The site on this MxaD family protein asks a binder to do two things at once. Part of the surface is greasy, built from loops rich in proline and from methionines on a helix. Close by, the same helix carries acidic side chains, with an arginine from a neighboring strand near one of them. A binder has to cover the greasy part while offering partners to the acids, without crowding the arginine with too much like charge. Structure-based predictions supply every structure and every binding outcome described here; none of it has been measured.

Target, an MxaD family protein from a Cellvibrionales bacterium: MVELTVIRNISASIDTVWAVLDDYGNLSWIPGADNVEVIGEGVGMTRRLHMPGLDSPIDETLTAKDIAAKTFSYTIPKNAVIPFDDYNATVSVTGDGGSATVNWYCSFDQGDVPEADAKSMIEGSYTMMLDALADKLEA

Starting binder, a 71-residue helical minibinder: VERFREGLRKVRGFPSAFAAYGELKEILEEEIGEMSREEAKELYEEVSKLIEEANLPQLKILRRRLLRRIQ

Backbone model:
Amino acid sequence: MVELTVIRNISASIDTVWAVLDDYGNLSWIPGADNVEVIGEGVGMTRRLHMPGLDSPIDETLTAKDIAAKTFSYTIPKNAVIPFDDYNATVSVTGDGGSATVNWYCSFDQGDVPEADAKSMIEGSYTMMLDALADKLEA
Amino acid sequence: VERFREGLRKVRGFPSAFAAYGELKEILEEEIGEMSREEAKELYEEVSKLIEEANLPQLKILRRRLLRRIQ
Repeated sequence: MVELTVIRNISASIDTVWAVLDDYGNLSWIPGADNVEVIGEGVGMTRRLHMPGLDSPIDETLTAKDIAAKTFSYTIPKNAVIPFDDYNATVSVTGDGGSATVNWYCSFDQGDVPEADAKSMIEGSYTMMLDALADKLEA
Repeated sequence: VERFREGLRKVRGFPSAFAAYGELKEILEEEIGEMSREEAKELYEEVSKLIEEANLPQLKILRRRLLRRIQ
């Protein structure tokens, strides 16, 4: 089992950052995530990502959300890009004044993938997405 | 500059682009302060070609940093 957290400070208000992340089915802020199918609404909804170069979509299902605490959790079934069992993640936004801090936690069973390789893949993904979020909101 | 170019040559498309993004970002952060505007312009065009030919929109974020260095 692997656990990791990526933390990113963004020079925008908590409400501004949360508004983007709270819109679970809208991934237009992520480069390359242009083809997203939304299935359902509220807790239990799935954002189905059709990524360039993939034969099968990636399903990400919202499992919990607390708007007052500005946090949500989701799961991803094992797939060709994320070949891990029990992947679950929690995103939360905190901060003060004019800046926000995004905390992106996950845990998963890496199976036969070396721990360092599995961590590098997920950390790279979170880092890219959080840089994209910052680029959108700090511009 | 040469480390960043070598890193670009190693990107083999999706899904490896996610792991590659982190490595490329670290190299760029180390090199961008000493990079000339001419070097940044050359890299901007190299990254643009890779984004288009290999369908790697994730690299647009790094390309924007090169654009700021050119200006």

In the starting model, two binder helices do most of the work. On helix 2, Phe14 covers the target's Met51, Leu54 and Val81, while Phe18 sits against the target's Ser125 and Met128. Tyr21 lies on the target's Thr127 and Met128 and hydrogen-bonds to its Asp131. Lys25 forms a salt bridge with that same Asp131, although the target's Arg8 is near. On helix 4, Pro57 and Ile61 add greasy contact, and Arg64 and Arg65 pair with the target's Asp135 and Asp131. This design is the first current lead.

## Variant 1: positions 55 and 64

The variant carries p.Asn55Tyr/p.Arg64Tyr, and it is expected to be a weaker binder than the current lead. In the lead, loop residue Asn55 only grazes the target's Pro52, whereas Arg64 on helix 4 has a salt bridge with the target's Asp135. Neither new tyrosine is placed reliably. Tyr has no positive charge to offer Asp135, which probably matters, but the two swaps can't be separated here. The lead stays as it was.

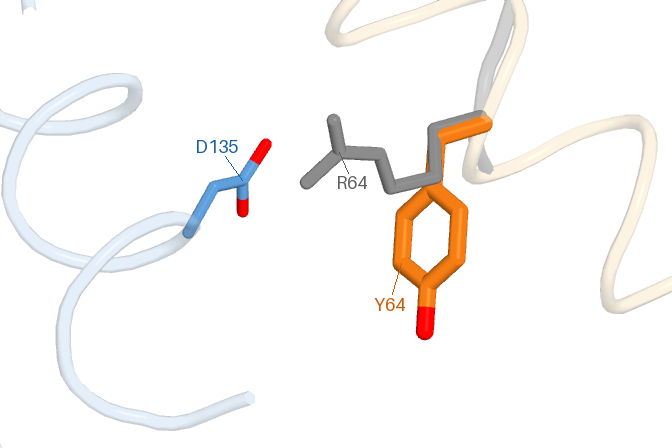
p.Arg64Tyr laid onto the earlier pose, with the old side chain in gray, the new one in orange and the target's Asp135 in blue. Dashes in these pictures mark polar contacts in a single prediction; the text follows the consensus of the predictions, so the two can differ.

## Variant 2: position 21

Here the single swap is p.Tyr21Trp, on helix 2. The modelled interface deteriorates. Tyr21 had rested on the target's Thr127, Met128 and Asp131, with a hydrogen bond to Asp131; the model can't settle Trp21 with any confidence. Trp is also aromatic and can also hydrogen-bond, so the contacts leave this result unexplained. Tyr21 remains.

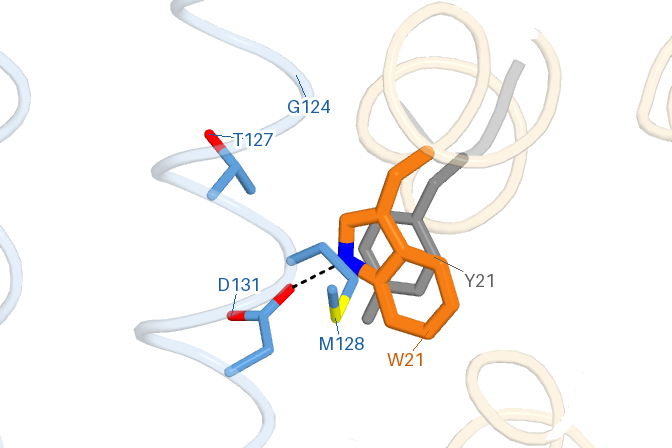
p.Tyr21Trp beside the target's Gly124, Thr127, Met128 and Asp131.

## Variant 3: positions 21 and 65

With p.Tyr21Asp/p.Arg65Gln, the variant is predicted to destabilize the complex. Both original residues engage the target's Asp131, Tyr21 by a hydrogen bond and Arg65 by a salt bridge. The replacements have no dependable position in the model. Together they add a negative charge and remove a positive one beside an acid, a likely source of repulsion, though the share of each swap is unknown. The lead is unchanged.

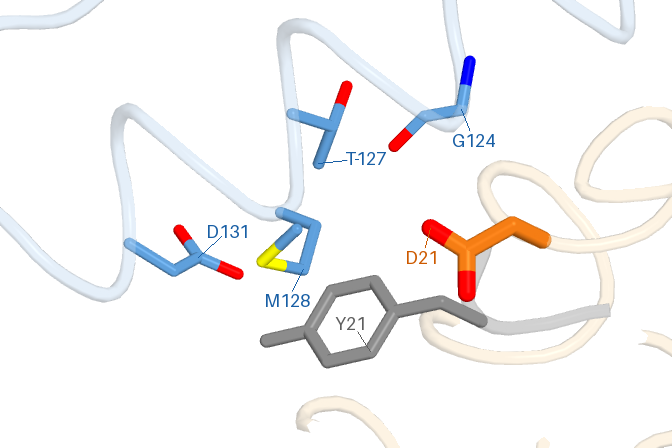
p.Tyr21Asp laid onto the earlier pose, near the target's Gly124, Thr127, Met128 and Asp131.

## Variant 4: positions 21 and 61

This variant joins p.Tyr21Leu/p.Ile61His and is expected to bind more weakly than the lead. Ile61, on helix 4, had covered the target's Pro31, Met128, Asp131 and Ala132, next to the area held by Tyr21. Neither Leu21 nor His61 gets a trustworthy placement. Leu can't replace the hydrogen bond to Asp131, which may be part of the loss; how much His61 adds is not resolved. Both original residues stay.

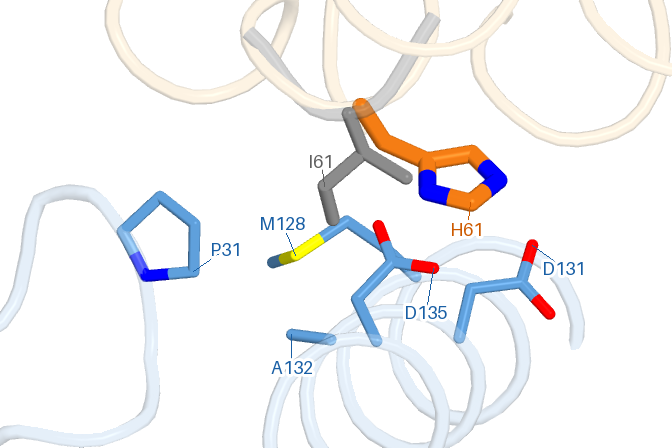
p.Ile61His laid onto the earlier pose, near the target's Pro31, Met128, Asp131, Ala132 and Asp135.

## Variant 5: position 64

p.Arg64Tyr returns, this time alone. The modelled interface deteriorates again. The starting contact is the salt bridge from Arg64 to the target's Asp135, and Tyr64 finds no well-defined place. Because nothing else changes, the loss belongs to this swap, and the missing positive charge is the likeliest reason. Arg64 is kept.

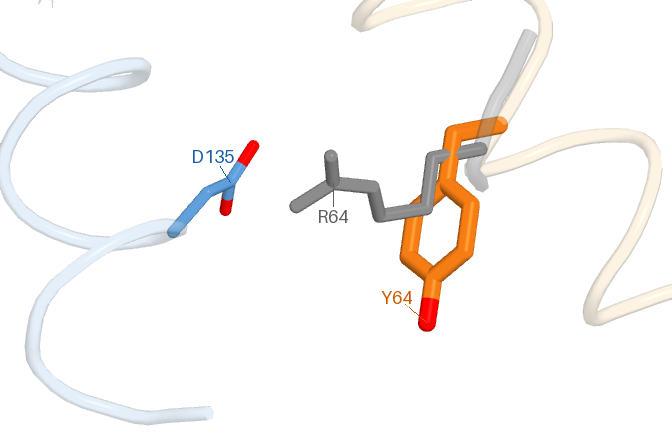
p.Arg64Tyr beside the target's Asp135.

## Variant 6: positions 21 and 25

The edits are p.Tyr21Asn/p.Lys25Met, two neighbors on helix 2, and they are predicted to destabilize the complex. Tyr21 and Lys25 both serve the target's Asp131, by hydrogen bond and salt bridge, and both touch Thr127. The model is unsure where Asn21 and Met25 go. Met would ease the like charge near Arg8 but also gives up the pairing with Asp131, which probably costs more. The two effects remain tangled, and the lead stands.

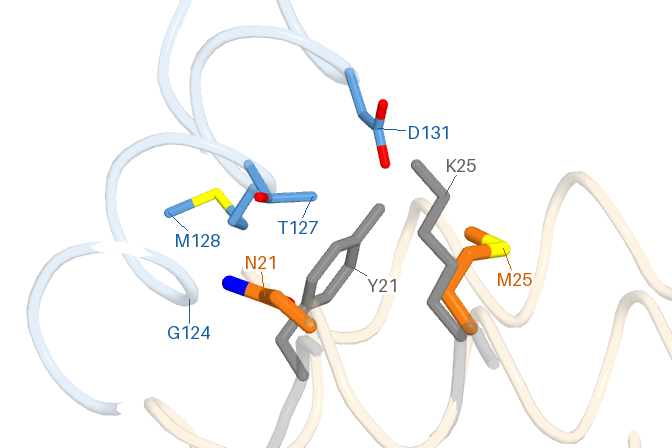
p.Tyr21Asn/p.Lys25Met laid onto the earlier pose, near the target's Gly124, Thr127, Met128 and Asp131.

## Variant 7: positions 15 and 58

This variant brings in p.Pro15Lys/p.Gln58Met, and the modelled interface improves greatly. On helix 2, Pro15 had only brushed the target's Val81. Lys15 lies against Val81 and Met121 and hydrogen-bonds to the backbone of Ala80. On helix 4, Met58 covers the target's Met128, as Gln58 did. Elsewhere Phe18 gains Met121, and Arg65 now pairs with Asp135. Lys15's long, polar-tipped chain plausibly helps, but the swaps arrive together. Both are carried forward in the new current lead.

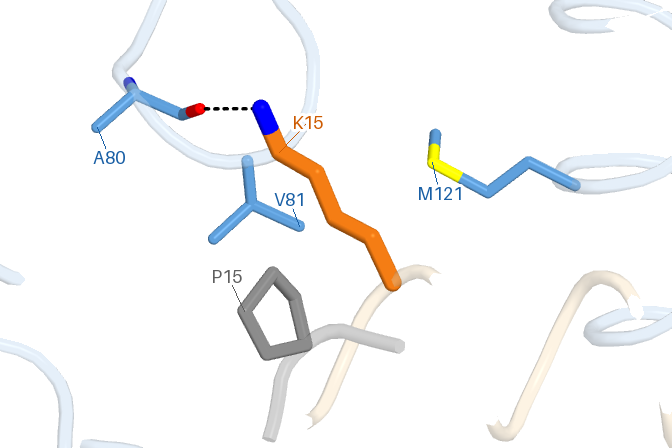
p.Pro15Lys beside the target's Ala80, Val81 and Met121.

## Variant 8: position 21

Now p.Tyr21Arg is tried alone on the new lead, and it is expected to be a far weaker binder. Tyr21 still has its contacts with the target's Thr127, Met128 and Asp131. Arg21 has no reliable position, even though a positive charge near Asp131 might look attractive. The loss of aromatic surface over Thr127 and Met128 is a likely reason. Tyr21 stays.

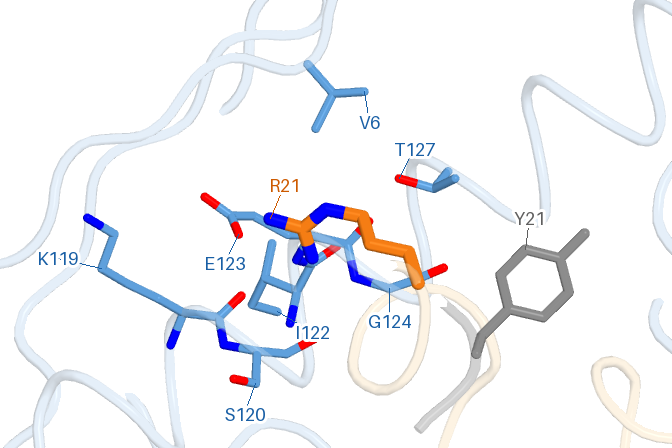
p.Tyr21Arg laid onto the earlier pose, near the target's Ser120, Glu123, Gly124 and Thr127.

## Variant 9: position 15

The swap is p.Lys15Val, and it is predicted to destabilize the complex strongly. Lys15 had its hydrogen bond to the backbone of the target's Ala80 and its contact with Val81 and Met121; Val15 merely grazes Leu54. Phe18 also loses Met121, and Arg65 loses its salt bridge with Asp135, while Phe14 gains Gly32 and Ile61 regains Asp131. Val is short and can't hydrogen-bond through its side chain, which fits the loss. Lys15 therefore matters in its own right, and it remains.

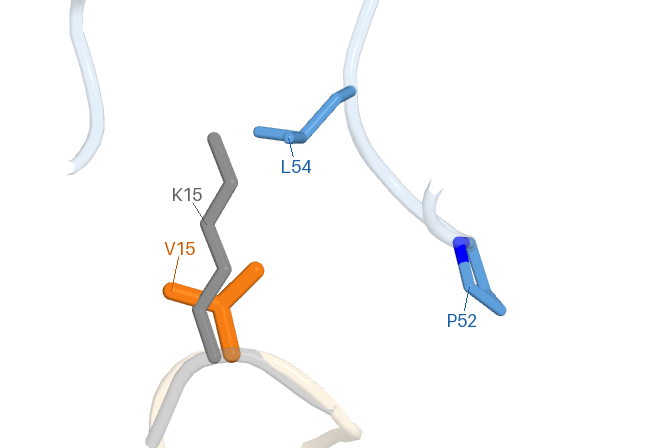
p.Lys15Val, with the old binder laid onto the new pose, near the target's Pro52 and Leu54.

## Variant 10: positions 18, 55, 57 and 65

Four swaps come at once: p.Phe18Val/p.Asn55Tyr/p.Pro57Ser/p.Arg65Ala. The variant is expected to be a much weaker binder. In the lead, Phe18 covers the target's Met121, Ser125 and Met128, Asn55 rests on Pro52, Pro57 lies on Pro31 and Gly32, and Arg65 pairs with Asp135. None of the replacements is confidently placed. Greasy surface and a positive charge are given up together, a probable cause that can't be divided among the four. The lead keeps all its residues.

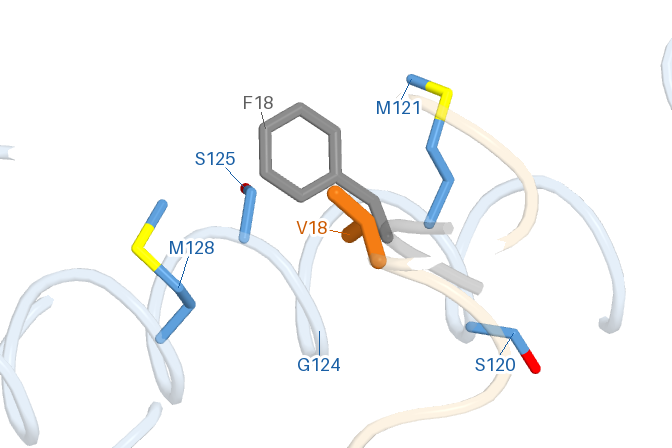
p.Phe18Val laid onto the earlier pose, near the target's Ser120, Met121, Gly124, Ser125 and Met128.

## Variant 11: position 21

p.Tyr21Ile stands alone in this variant, and the modelled interface deteriorates sharply. Tyr21 combines contact on the target's Thr127 and Met128 with a hydrogen bond to Asp131. Ile21 has no settled position. It is greasy but has no polar group for Asp131, which may explain the drop. Tyr21 is retained.

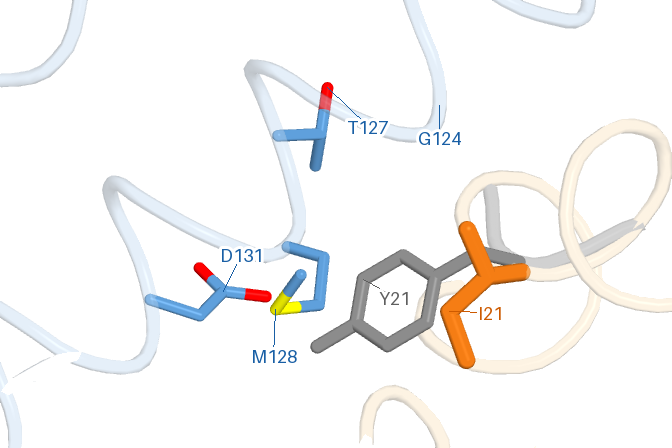
p.Tyr21Ile laid onto the earlier pose, near the target's Gly124, Thr127, Met128 and Asp131.

## Variant 12: position 14

A hydroxyl is added on helix 2 by p.Phe14Tyr, and the swap is predicted to stabilize the complex greatly. Phe14 touches the target's Met51 in the current lead. Tyr14 covers Met51, Leu54 and Val81 and hydrogen-bonds to the backbone of Pro52. Phe18 gains Val81 and Asn55 gains Gly53, though Lys15 loses its hydrogen bond to Ala80. Keeping the aromatic ring while adding a polar group is the likely benefit. Tyr14 joins Lys15 and Met58 in the new lead.

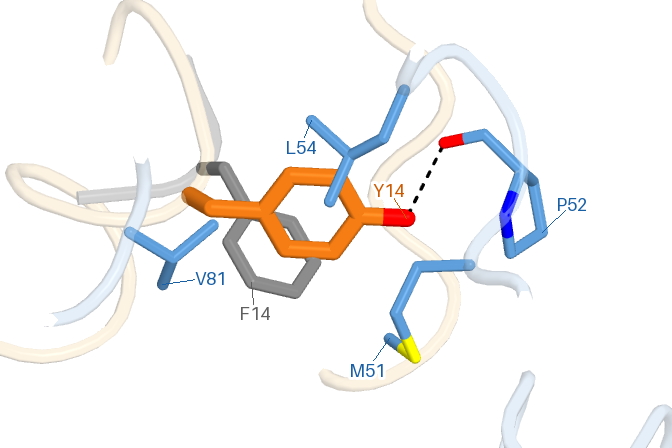
p.Phe14Tyr beside the target's Met51, Pro52, Leu54 and Val81.

## Variant 13: positions 21 and 64

The pair p.Tyr21Arg/p.Arg64Ile is expected to give a far weaker binder. Tyr21 now reaches the target's Gly124 as well as Thr127, Met128 and Asp131, and Arg64 holds Asp135. Neither replacement can be positioned with confidence. Ile64 has no charge for Asp135, a plausible part of the loss alongside the change at 21. Both swaps are dropped.

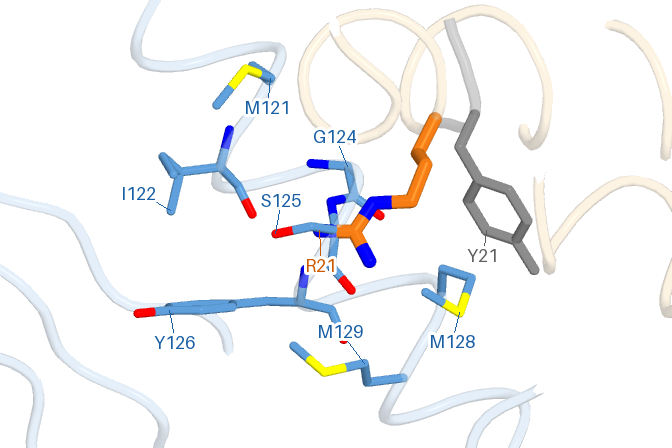
p.Tyr21Arg laid onto the earlier pose, near the target's Met121, Gly124, Ser125 and Met128.

## Variant 14: positions 18, 19, 31 and 61

This variant combines p.Phe18His/p.Ala19Val/p.Glu31Asn/p.Ile61Ala, and its modelled interface deteriorates severely. Phe18 had covered the target's Val81, Met121, Ser125 and Met128; Ala19 touched Ser120; Ile61 lay on Pro31, Met128 and Ala132. Glu31 had no lasting contact. The new side chains have no dependable placement. His is more polar than Phe and Ala smaller than Ile, so weaker greasy contact is a fair guess, with no single swap to blame. The lead holds.

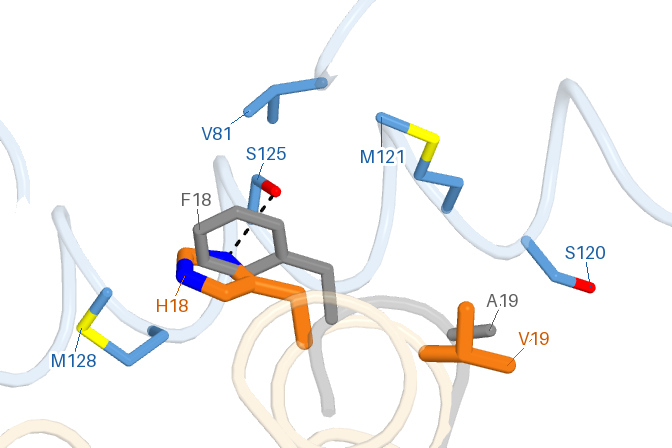
p.Phe18His/p.Ala19Val near the target's Val81, Ser120, Met121, Ser125 and Met128.

## Variant 15: positions 21, 25, 34 and 59

The edits are p.Tyr21Trp/p.Lys25Arg/p.Glu34Ser/p.Leu59Phe, and together they are predicted to stabilize the complex. Trp21 stays on the target's Gly124, Thr127 and Met128 and keeps a hydrogen bond to Asp131. Arg25 retains the salt bridge with Asp131, still near Arg8, and adds Thr127. Positions 34 and 59 have no steady target contact before or after. Lys15 regains its hydrogen bond to the Ala80 backbone, while Ala19 loses Ser120. These modest changes don't show which swap helps. All four enter the new lead.

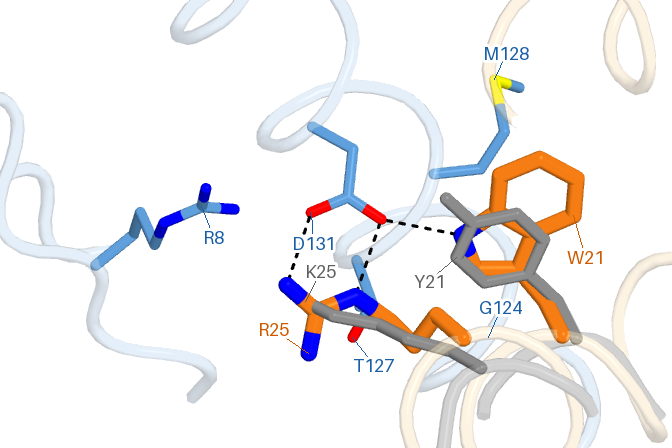
p.Tyr21Trp/p.Lys25Arg beside the target's Arg8, Gly124, Thr127, Met128 and Asp131.

## Variant 16: positions 14, 15, 57 and 58

With p.Tyr14Trp/p.Lys15Met/p.Pro57Met/p.Met58Phe, the variant is expected to be a far weaker binder. Tyr14 and Lys15 each hydrogen-bond to the target's backbone, at Pro52 and Ala80. Pro57 covers Pro31, Gly32 and Pro52, and Met58 lies on Met128. The model places none of the four newcomers securely. Met can't replace the hydrogen bond of Lys15, which probably contributes, but the rest can't be untangled. The lead is unaltered.

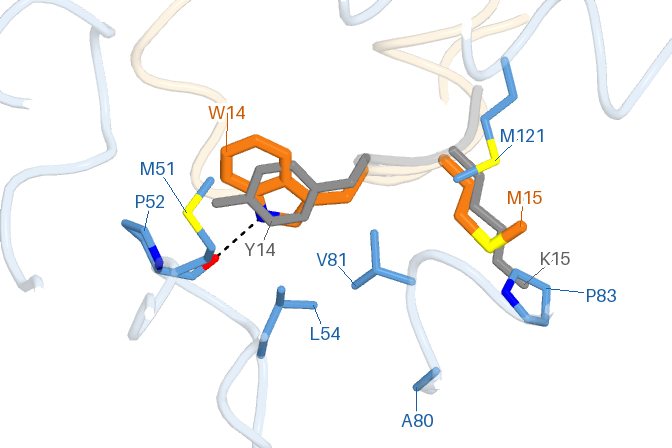
p.Tyr14Trp/p.Lys15Met near the target's Met51, Pro52, Leu54, Ala80, Val81, Pro83 and Met121.

## Variant 17: positions 18, 19, 57 and 64

Next come p.Phe18Asp/p.Ala19Glu/p.Pro57Ile/p.Arg64Lys, which are predicted to destabilize the complex strongly. Phe18 covers the target's Val81, Met121, Ser125 and Met128, Ala19 sits lightly by Ser120 and Met121, Pro57 lies on the proline loops, and Arg64 pairs with Asp135. No replacement has a convincing position. Placing acids at 18 and 19, beside greasy side chains, is a likely fault. Whether Lys64 alone would serve is left open. None is kept.

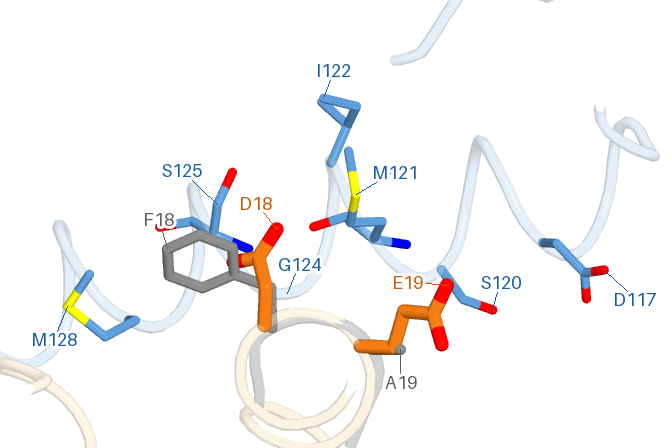
p.Phe18Asp/p.Ala19Glu laid onto the earlier pose, near the target's Ser120, Met121, Ser125 and Met128.

## Variant 18: positions 14, 18, 56 and 61

The variant p.Tyr14Val/p.Phe18Gly/p.Leu56Arg/p.Ile61Ala shows a drastic deterioration of the modelled interface. Tyr14, Phe18 and Ile61 supply much of the greasy cover over the target's Met51, Leu54, Val81, Met121, Met128 and Pro31, while Leu56 has no steady contact. The new residues are not placed with confidence. Three of them are smaller than what they replace, so lost cover is the natural inference, shared among them. The lead continues.

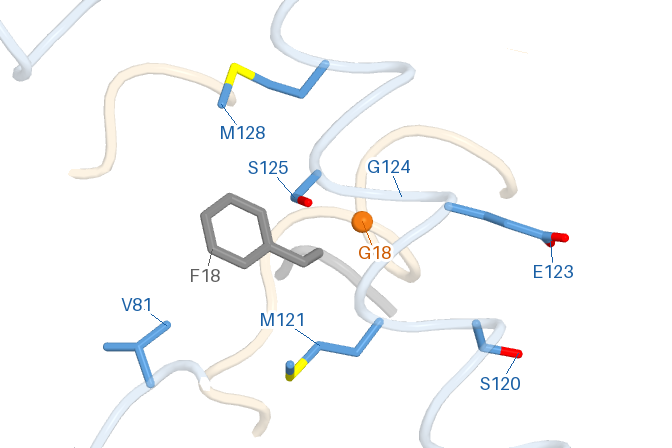
p.Phe18Gly laid onto the earlier pose, near the target's Val81, Met121, Ser125 and Met128.

## Variant 19: positions 21 and 25

Two earlier swaps are reversed by p.Trp21Tyr/p.Arg25Lys, and the result is expected to be a weaker binder. Tyr21 and Lys25 still engage the target's Asp131, and Ala19 and Ile61 gain Ser120 and Asp131. Against that, Lys15 loses Met121 and Pro57 loses Pro52. The larger Trp and Arg may simply offer more contact, but the mixed changes don't settle it. As a pair, they help in this background, and both stay.

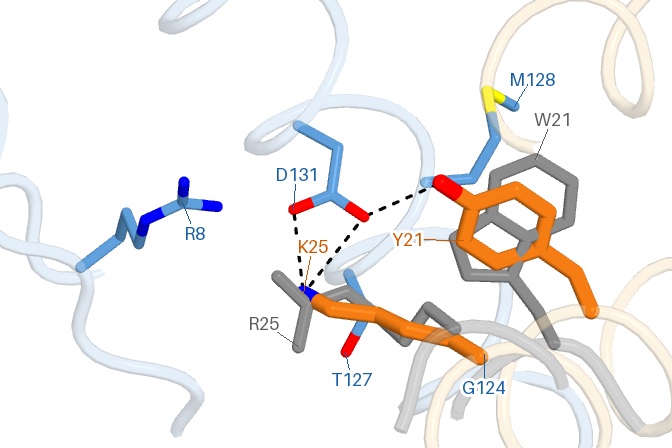
p.Trp21Tyr/p.Arg25Lys beside the target's Arg8, Gly124, Thr127, Met128 and Asp131.

## The final design

The best design overall is the lead from variant 15. It differs from the start by p.Phe14Tyr/p.Pro15Lys/p.Tyr21Trp/p.Lys25Arg/p.Glu34Ser/p.Gln58Met/p.Leu59Phe, and is predicted to bind far more strongly.

Final binder: VERFREGLRKVRGYKSAFAAWGELREILEEEIGSMSREEAKELYEEVSKLIEEANLPMFKILRRRLLRRIQ

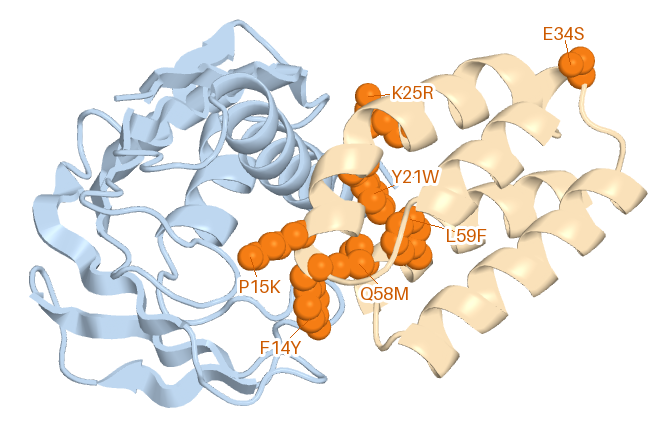
The whole final complex, with the target in pale blue, the binder in pale orange and the side chains that differ from the start as orange spheres.

## What this target wants from a binder

The predictions favor a greasy helix face with polar groups at chosen points. At 14, Tyr is preferred to Phe: an aromatic ring for the target's Met51, Leu54 and Val81, plus a hydrogen bond to the Pro52 backbone. At 15, a long side chain that can hydrogen-bond suits the Ala80 backbone; Lys does this, and Val alone costs a great deal. Phe18 looks like the central greasy contact, though Val, His, Asp and Gly were each tried only alongside other swaps.

Position 21 favors an aromatic residue that can also hydrogen-bond to Asp131. Arg and Ile each fail there alone in the model. Trp is worse than Tyr in the starting design, yet does well later beside Arg25, so the choice depends on its surroundings. Position 25 seems to want a positive charge for Asp131 despite Arg8 nearby.

On helix 4, Arg64 is favored for Asp135, and swapping it for Tyr alone is unfavorable. Keeping Arg65, Pro57 and Ile61 also looks wise, but the evidence comes only from combined swaps. Met58 is a reasonable greasy partner for Met128, its own benefit unproven.

What to avoid, on these predictions, is losing positive charge near Asp131 and Asp135, and trimming the greasy residues that cover the loops and the methionines. Acidic side chains at 18, 19 or 21 also look unwise, though they too appeared only in combinations.